Substitutions in an antibody Fv modelled against the toxin RelE

The target was the bacterial addiction module toxin RelE: MNVTFSPNAEKQASKLPKPVLKKLKKQADFLRENPRHPSLRSRKMTGENKYEARIDYHNRFTYLVEGDEIIILTVGPHDEGLGKK

The starting Fv, numbered sequentially along each chain, was: VH: EVQLVESGGGLVQPGGSLRLSCAASGFTISDYAMNWVRQAPGKGLEWVGEIIHIYDFSTTHYAESVKGRFTISRDDSKNSLYLQMNSLKTEDTAVYYCARGAKVGGPGWSDPDDGMPWGQGTTVTVSS VL: DIVMTQTPLSLSVTPGQPASISCKSSQSVEDSDGINDLNWVLQKPGQSPQRLIYEASKRSSGVPDRFSGSGSGTDFTLKISRVEAEDVGVYYCMQELDNSTFGQGTKLEIK

The predicted pose of the binder on its target:
């Protein structure tokens, strides 16, 4: 599997705090090696041909899979980033 | 053998600019987080900044003391790291080291002990 | 930034005796997988720094087993079981969880 970031996802990732960015890298490595890794908690998004996976408690990323290519589409807070419980 | 060699240090007046280079051999710099660390005369170590490669792009992070004045870049074709220093101040006087950080190419969740090599340093003196 | 505070800042030790250095961080340096991103670095006189300990307690390759690290979260300790003349230098703790930061350094001397 090959992983790339969309231009939008690169922009979003560049704004992440460093601890979140390091976790994103680790989660993307899991996705490349084993898309069913429990840490990812991947799910298909309703009505769309793409998936959502976990970065940490507050942050998610979305991706699509075409053949052996994984394209990360968006990265950031699951909710408005207000530190919800 | 893993080596890091810094160059480009020298004497510069306040407000001036200088570009430091770090040539890496024995490893591929894009596989690692790469760091600049400095040490003022008679003082301790101070982290300056880092560049992290993330699949098809890179991010940079800087210490507050240098943010907006210093820029880290790399040239993968030369396996080299750079530090562009602008608007230099006398408090920037130090020995500057490049150092290899955490591996970022391959499984990033298991960090084998492959060392934290440092270069020998290059001296920057900012003085009127 | 995470502030790293070392004690003592200076240590004078008789050869063959133990030494202990404390490092406290202003916030936890433990990542989401439970790994403490804490290093111990030694700078011998006239030399570049070298890493002794990573992940709080793991010795780097080639580091003698008289060096040991311990601790978690915010409190860390480097111990040297029997100090030798070659151990002189300045010891730093350094965190890598976020933007890296160093402690002030602890100078180890032989008396």
């Amino acid at each position: 599997m090959n992983v790339t970031f969309s231009p939008n996802a690169e922009k979003q990732a560049s704004k992440l705090p460093k601890p979140v960015l390091k976790k994103l890298k680790k989660q993307a490595d899991f996705l490349r090696e084993n898309p069913r890794h429990p840490s990812l908690r991947s799910r298909k998004m309703t009505g769309e041909n793409k998936y959502e996976a976990r970065i940490d408690y507050h942050n998610r990323f979305t991706y699509l899979v075409e053949g052996d290519e994984i394209i990360i589409l968006t990265v950031g807070p699951h909710d408005e980033g207000l530190g919800k419980k | 053998e893993v080596q890091l060699v810094e160059s480009g240090g020298g004497l510069v007046q306040p407000g001036g600019s200088l570009r430091l280079s770090c040539a890496a051999s024995g490893f591929t710099i894009s596989d690692y987080a790469m760091n600049w660390v400095r040490q003022a005369p008679g003082k301790g170590l101070e982290w300056v900044g880092e560049i992290i490669h993330i699949y098809d792009f890179s991010t940079t992070h800087y210490a507050e003391s240098v943010k907006g004045r210093f820029t880290i870049s790399r040239d993968d074709s030369k396996n080299s790291l750079y530090l562009q220093m602008n608007s230099l101040k006398t408090e920037d006087t130090a020995v500057y080291y490049c150092a290899r950080g955490a591996k970022v190419g391959g499984p990033g969740w298991s960090d084998p002990d492959d060392g934290m090599p440092w270069g020998q340093g290059t001296t920057v003196t900012v003085s009127s | 930034d995470i502030v790293m505070t070392q004690t003592p800042l200076s240590l004078s030790v008789t050869p063959g005796q133990p030494a202990s250095i404390s490092c406290k961080s202003s916030q936890s340096v433990e990542d989401s997988d439970g790994i403490n991103d804490l290093n111990w670095v030694l700078q011998k006189p006239g030399q570049s720094p070298q890493r002794l300990i990573y992940e709080a307690s793991k010795r780097s390759s080639g580091v003698p087993d008289r060096f040991s690290g311990s601790g978690s979260g915010t409190d860390f300790t480097l111990k040297i079981s029997r100090v030798e003349a070659e151990d002189v230098g300045v010891y730093y703790c350094m965190q890598e969880l976020d933007n890296s930061t160093f402690g002030q350094g602890t100078k180890l001397e032989i008396k």

All structures and binding outcomes were predicted by computer, and none was measured.

The first variant combined heavy p.Glu50Lys and p.Trp109Asp. In the starting baseline, heavy Glu50 formed a salt bridge with target Lys18, and heavy Trp109 lay against target Lys26 and Phe30. The modelled interaction became weaker. The new lysine only grazed target Lys18, and the aspartate found no stable partner. Charge repulsion and lost aromatic packing were both plausible causes.

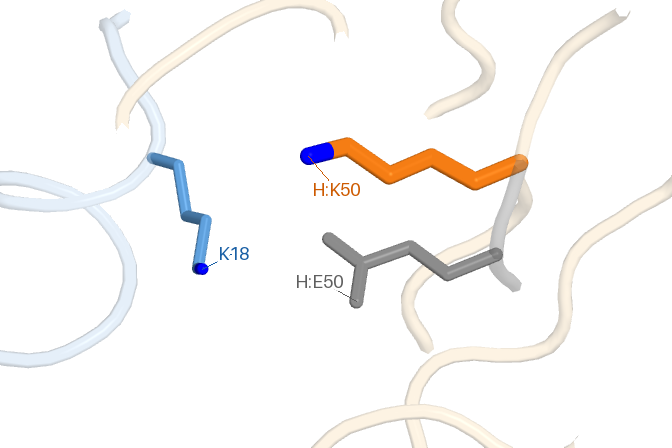
Heavy p.Glu50Lys beside target Lys18, with the old side chain gray, the new one orange and target residues blue. Only one of the repeated predictions is pictured each time, with dashes for its possible hydrogen bonds; a bond that most other predictions lack is treated as absent in the text.

Light p.Asn99Tyr replaced a residue in marginal contact with target Lys18. It was predicted to be neutral. The tyrosine merely brushed target Ser14, Leu16 and Lys18, suggesting a peripheral position.

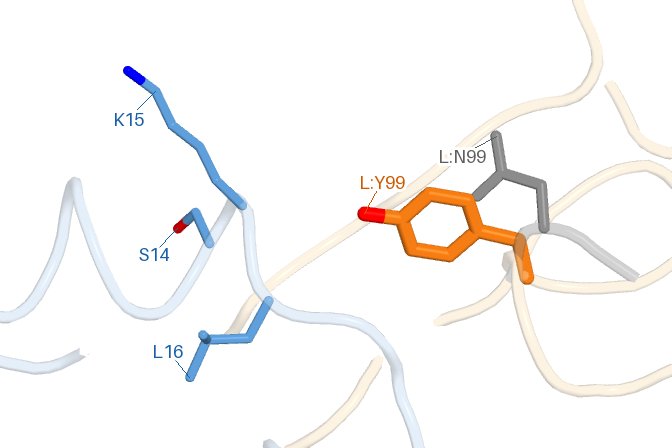
Light p.Asn99Tyr near target Ser14, Lys15 and Leu16, with the old binder superposed on the new pose.

Heavy p.Tyr55Lys and p.Phe57Tyr were joined by light p.Glu96Asp. Heavy Tyr55 contacted target Val3, Phe5, Lys25, Ala28 and Arg32 and hydrogen-bonded to Asp29. Heavy Phe57 covered target Phe5, Glu10 and Ala13, while the light Glu96 backbone bonded to target Lys22. The variant underperformed severely in silico. No reliable pose emerged, so contacts could not identify the cause.

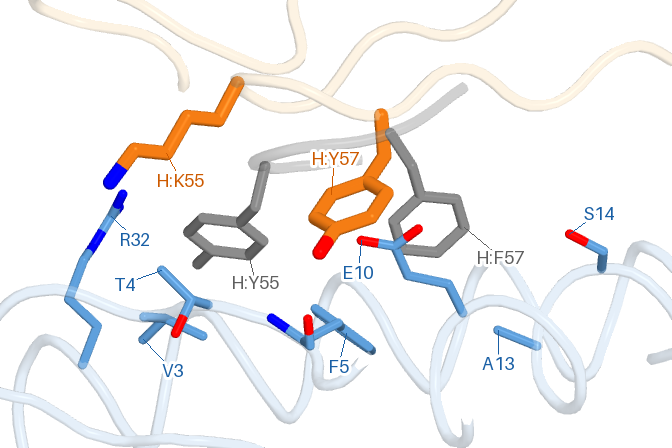
Heavy p.Tyr55Lys and p.Phe57Tyr superposed on the earlier pose, near target Val3, Phe5, Glu10 and Arg32.

Heavy p.Asp56Asn altered a residue that touched target Thr4 and bonded to the Phe5 backbone, close to the like charge of Glu10. The modelled interaction grew stronger, and this variant became the baseline. Asparagine kept the backbone bond, packed against target Thr4 and Phe5, and hydrogen-bonded to Glu10. The amide probably relieved repulsion while preserving the shape of the side chain.

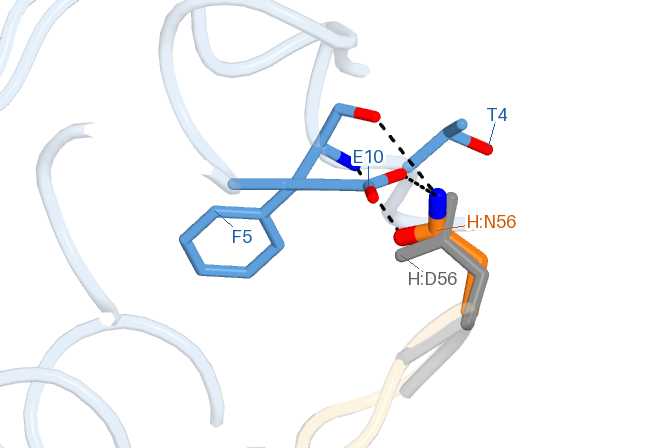
Heavy p.Asp56Asn with target Thr4, Phe5 and Glu10.

Heavy p.Tyr55Asn and p.Ser110Asp changed, respectively, the ring spanning target Val3, Phe5 and the helix around Ala28, and a serine without steady contacts. The pair was predicted to be deleterious. Heavy Asn55 reached only target Phe5 and the Val3 backbone, making lost helix contacts a likely cause, although the added aspartate could not be excluded.

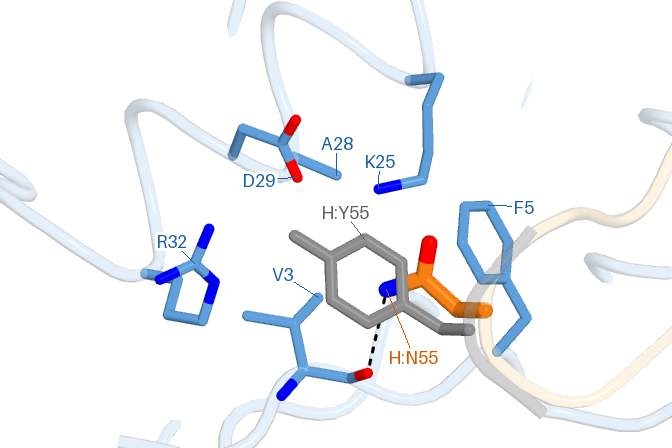
Heavy p.Tyr55Asn with target Val3, Phe5, Lys25, Ala28, Asp29 and Arg32.

The next variant carried heavy p.Ser58Val with light p.Glu96Ile and p.Leu97Tyr. The serine had no stable partner, the glutamate skimmed target Lys18, and the leucine rested on target Pro19. It outperformed the baseline in silico, and all three substitutions were carried forward. Light Tyr97 still met target Pro19, the light Ile96 backbone bonded to target Lys18, and heavy Val58 remained unengaged. Aromatic rings often pack well against proline, but no substitution could be credited alone.

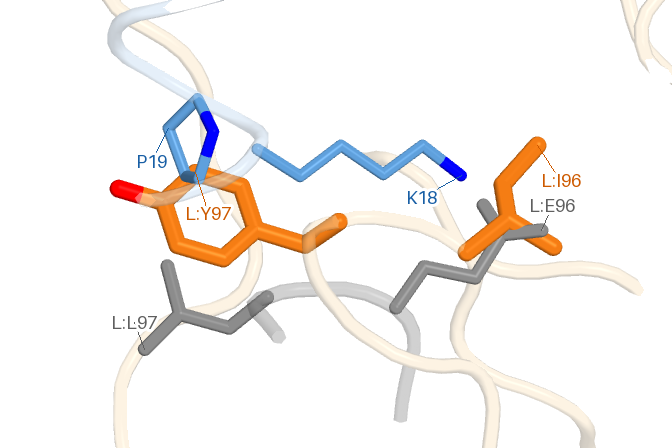
Light p.Leu97Tyr and p.Glu96Ile with target Lys18 and Pro19.

Heavy p.Val104Ile and light p.Ile96Ser replaced residues whose backbones bonded to target Lys25 and Lys18, respectively. The modelled interaction was essentially unchanged in strength. Heavy Ile104 leaned on target Lys25, and the light Ser96 backbone bonded to target Lys22. Reliance on backbone atoms may have made both positions tolerant.

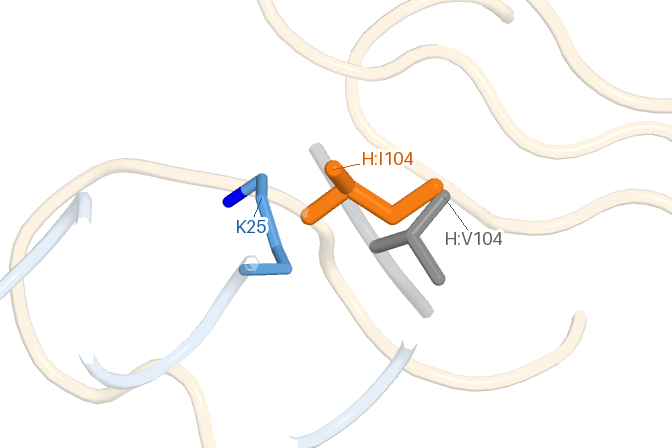
Heavy p.Val104Ile with target Lys25.

Light p.Ile96Ser was also combined with heavy p.Phe57Leu and p.Met116Asp. The isoleucine backbone bonded to target Lys18, the phenylalanine touched target Phe5, Glu10 and Ala13, and the methionine had no lasting contact. This set was predicted to be neutral. Heavy Leu57 retained the ring's partners, and light Ser96 again bonded to target Lys22. Leucine apparently supplied adequate hydrophobic packing.

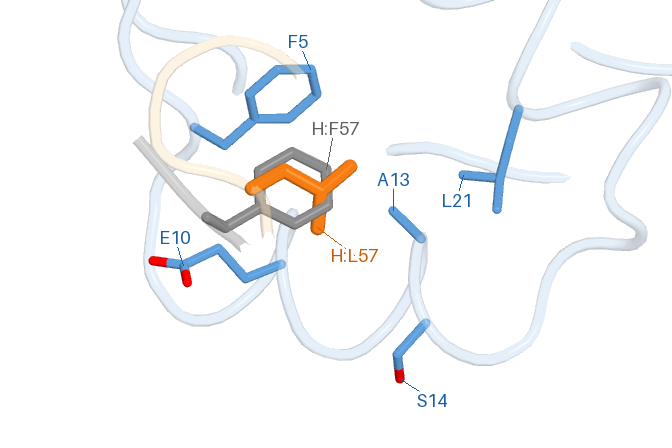
Heavy p.Phe57Leu with target Phe5, Glu10, Ala13, Ser14 and Leu21.

Light p.Asp98Ile exchanged an aspartate lying against target Pro19. The modelled interaction became much weaker. Isoleucine held no steady contact, and a branched, nonpolar side chain may have suited this lysine-rich neighbourhood poorly, although the single lost contact hardly explained so large an effect.

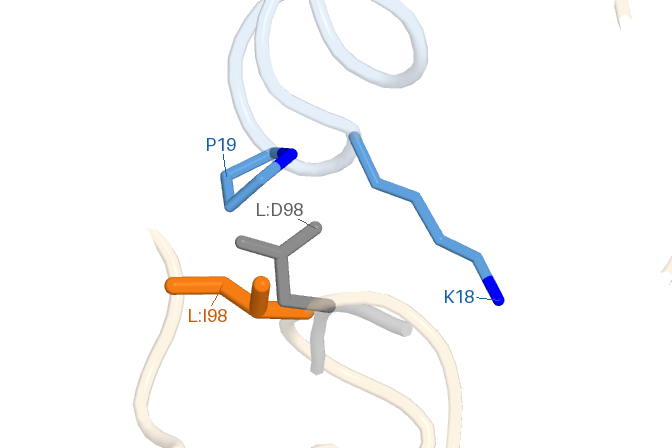
Light p.Asp98Ile with target Lys18 and Pro19.

Light p.Tyr97Pro changed the adjacent residue, which also rested on target Pro19. It was predicted to be strongly deleterious. The new residue scarcely reached that partner, and light Asp33 lost a salt bridge to target Lys26. Proline probably both reduced packing and constrained the loop.

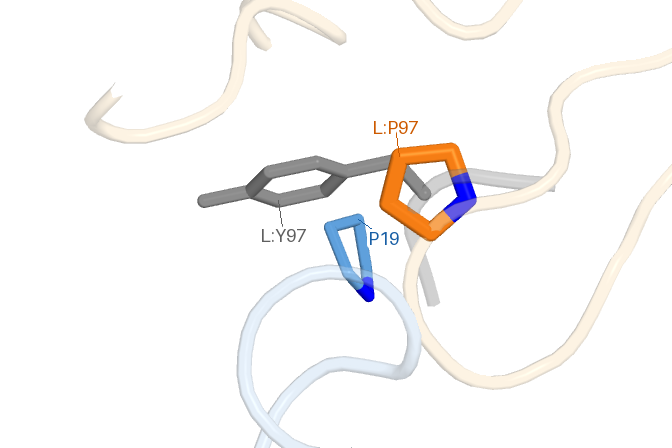
Light p.Tyr97Pro near target Pro19, with the old binder superposed on the new pose.

Heavy p.Val104Ile was then made alone, at the residue whose backbone bonded to target Lys25. It matched the baseline in silico and was not retained. The bond persisted, and the extra carbon appeared to offer no net benefit.

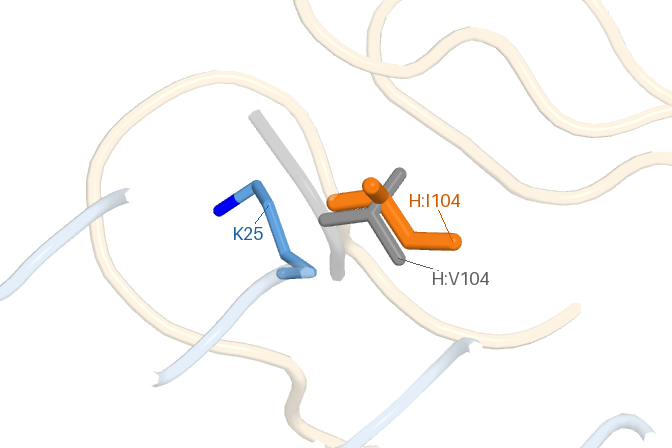
Heavy p.Val104Ile as a single substitution, beside target Lys25.

Heavy p.His53Gln and p.Asp111Asn involved two residues without stable target contacts. Together they were predicted to be beneficial, and both entered the baseline. Neither new residue engaged RelE, but heavy Glu50 gained packing against target Lys18, as did heavy Phe57 against target Ser14. An indirect adjustment of the loops was possible, though the contacts left the cause unresolved.

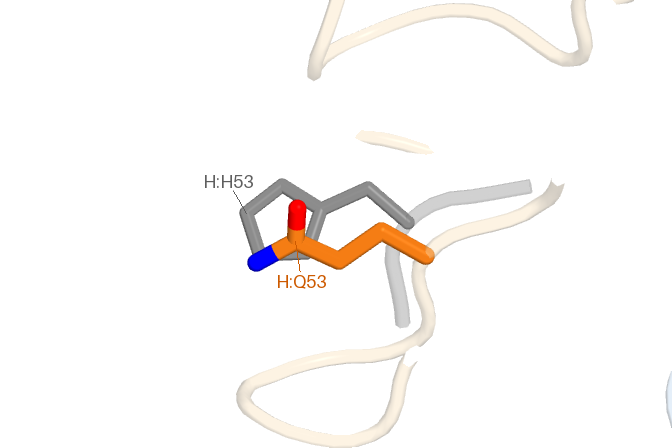
Heavy p.His53Gln, with no target residue near enough to be drawn.

Heavy p.Ile52Phe and p.Phe57Asp accompanied light p.Ile96Leu. Heavy Ile52 grazed target Lys18, to which the light Ile96 backbone bonded, and heavy Phe57 covered target Phe5, Glu10, Ala13, Ser14 and Leu21. The variant underperformed by a wide margin in silico and yielded no dependable pose. A carboxylate on a largely nonpolar patch beside target Glu10 was one possible cause, and crowding by the new ring was another.

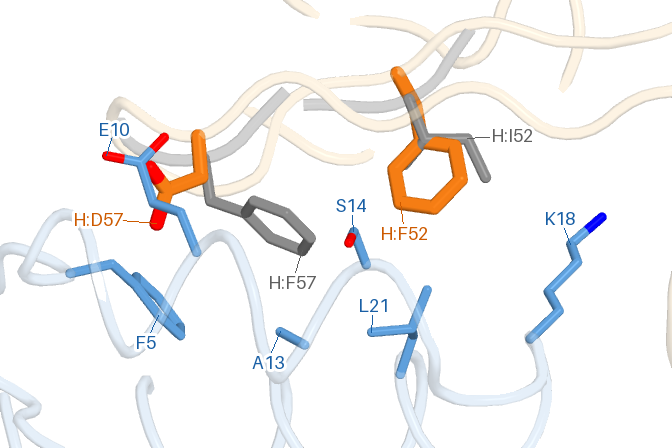
Heavy p.Phe57Asp and p.Ile52Phe superposed on the earlier pose, near target Phe5, Glu10, Lys18 and Leu21.

Another variant joined heavy p.Phe57Tyr, on that same patch, to light p.Asp31Ser and p.Asp98Thr. Light Asp31 formed a salt bridge with target Lys22, and light Asp98 touched target Pro19. The modelled interaction weakened. Heavy Tyr57 bonded to the target Ser14 backbone but left Leu21, light Ser31 lost the bridge, and light Thr98 only brushed target Lys18. Any of these losses could have contributed.

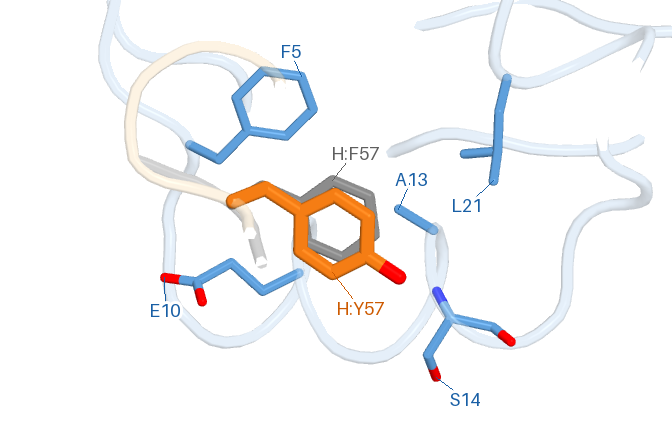
Heavy p.Phe57Tyr with target Phe5, Glu10, Ala13, Ser14 and Leu21.

Heavy p.Tyr55Ser removed the ring that contacted target Val3, Phe5, Lys25, Ala28, Asp29 and Arg32. This was predicted to be highly deleterious. Serine reached only target Phe5 and the Val3 backbone, the pose shifted, and heavy Gly106 and Gly108 lost their backbone bonds to the target helix. This isolated change suggested that tyrosine anchored the Fv across both strand and helix.

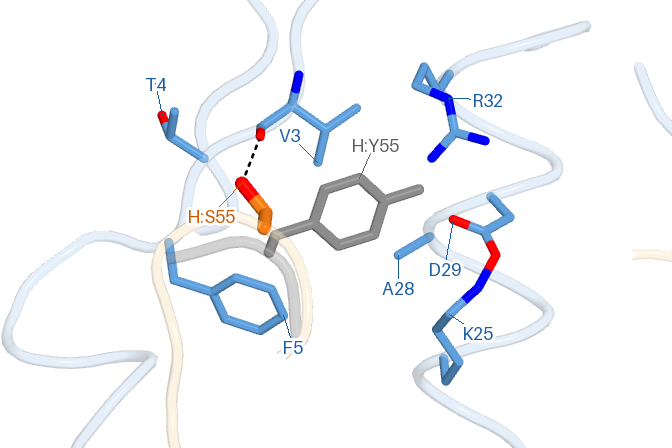
Heavy p.Tyr55Ser with target Val3, Phe5, Lys25, Ala28, Asp29 and Arg32.

Heavy p.Ile54Leu reshaped a side chain nestled against target Phe5, Leu21 and Lys25. The variant underperformed in silico. Leucine kept the latter two contacts but lost target Phe5, and heavy Phe57 no longer packed against target Ser14. Since the two residues are isomers, the position of the branch probably mattered.

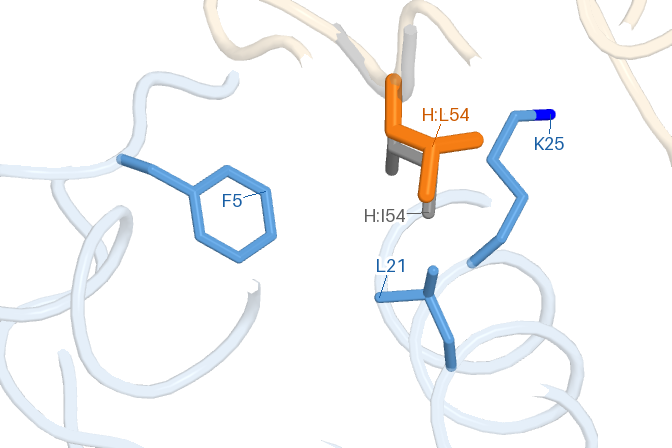
Heavy p.Ile54Leu with target Phe5, Leu21 and Lys25.

Heavy p.Val104Glu and light p.Asp31Tyr replaced a valine bonded through its backbone to target Lys25 and an aspartate paired with target Lys22. The modelled interaction became weaker. Heavy Glu104 kept the backbone bond, while light Tyr31 packed against target Pro19, Lys22 and Lys23 and added hydrogen bonds. These contacts may not have repaid the lost salt bridge, but the effect of the glutamate was not isolated.

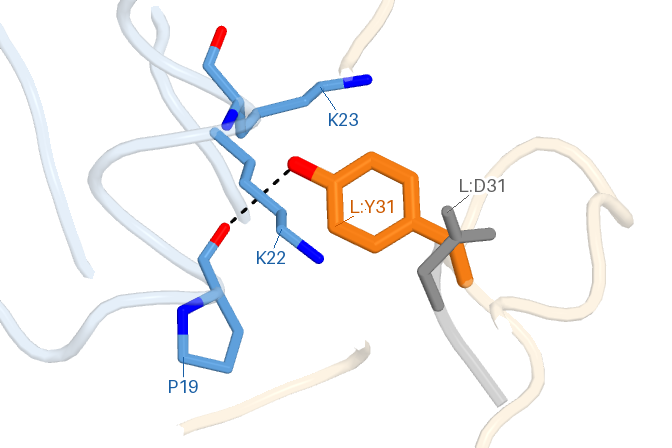
Light p.Asp31Tyr with target Pro19, Lys22 and Lys23.

The best design overall carried heavy p.His53Gln, p.Asp56Asn, p.Ser58Val and p.Asp111Asn with light p.Glu96Ile and p.Leu97Tyr. It far outperformed the starting Fv in silico and had a confidently modelled interface. Its sequence was: VH: EVQLVESGGGLVQPGGSLRLSCAASGFTISDYAMNWVRQAPGKGLEWVGEIIQIYNFVTTHYAESVKGRFTISRDDSKNSLYLQMNSLKTEDTAVYYCARGAKVGGPGWSNPDDGMPWGQGTTVTVSS VL: DIVMTQTPLSLSVTPGQPASISCKSSQSVEDSDGINDLNWVLQKPGQSPQRLIYEASKRSSGVPDRFSGSGSGTDFTLKISRVEAEDVGVYYCMQIYDNSTFGQGTKLEIK

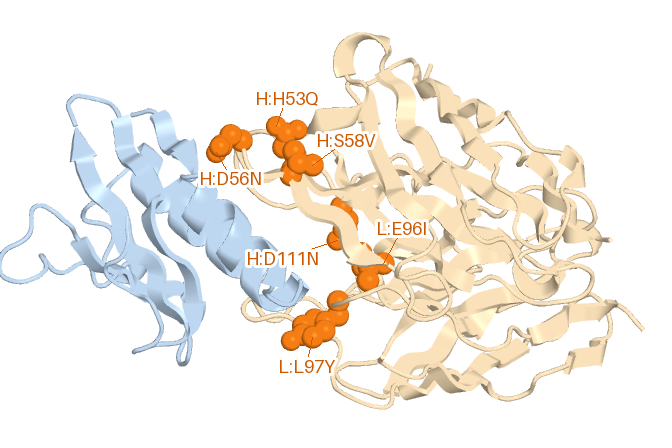
The final complex, with RelE pale blue, the Fv pale orange and side chains differing from the start as orange spheres.

Taken together, the predictions favored a closely fitted heavy CDR2 around target Phe5. This meant isoleucine over leucine at heavy 54, a tyrosine reaching from strand to helix at heavy 55, and a neutral amide at heavy 56, near target Glu10. Heavy 57 appeared to suit a hydrophobic side chain, with phenylalanine retained and leucine tolerated in one combination. At target Pro19, the favored partners were light Tyr97 and Asp98.

Around these patches, the predictions favored acidic residues facing the target's lysines: heavy Glu50 for Lys18, light Asp31 and Asp37 for Lys22, and light Asp33 for Lys26, although none was varied alone. Heavy 104 and light 96, which bonded through their backbones, allowed some variation. The changes to avoid, on these predictions, were shortening heavy Tyr55, placing proline at light 97 or isoleucine at light 98 and, less certainly, putting charge on the hydrophobic patch or giving up a salt bridge to a target lysine.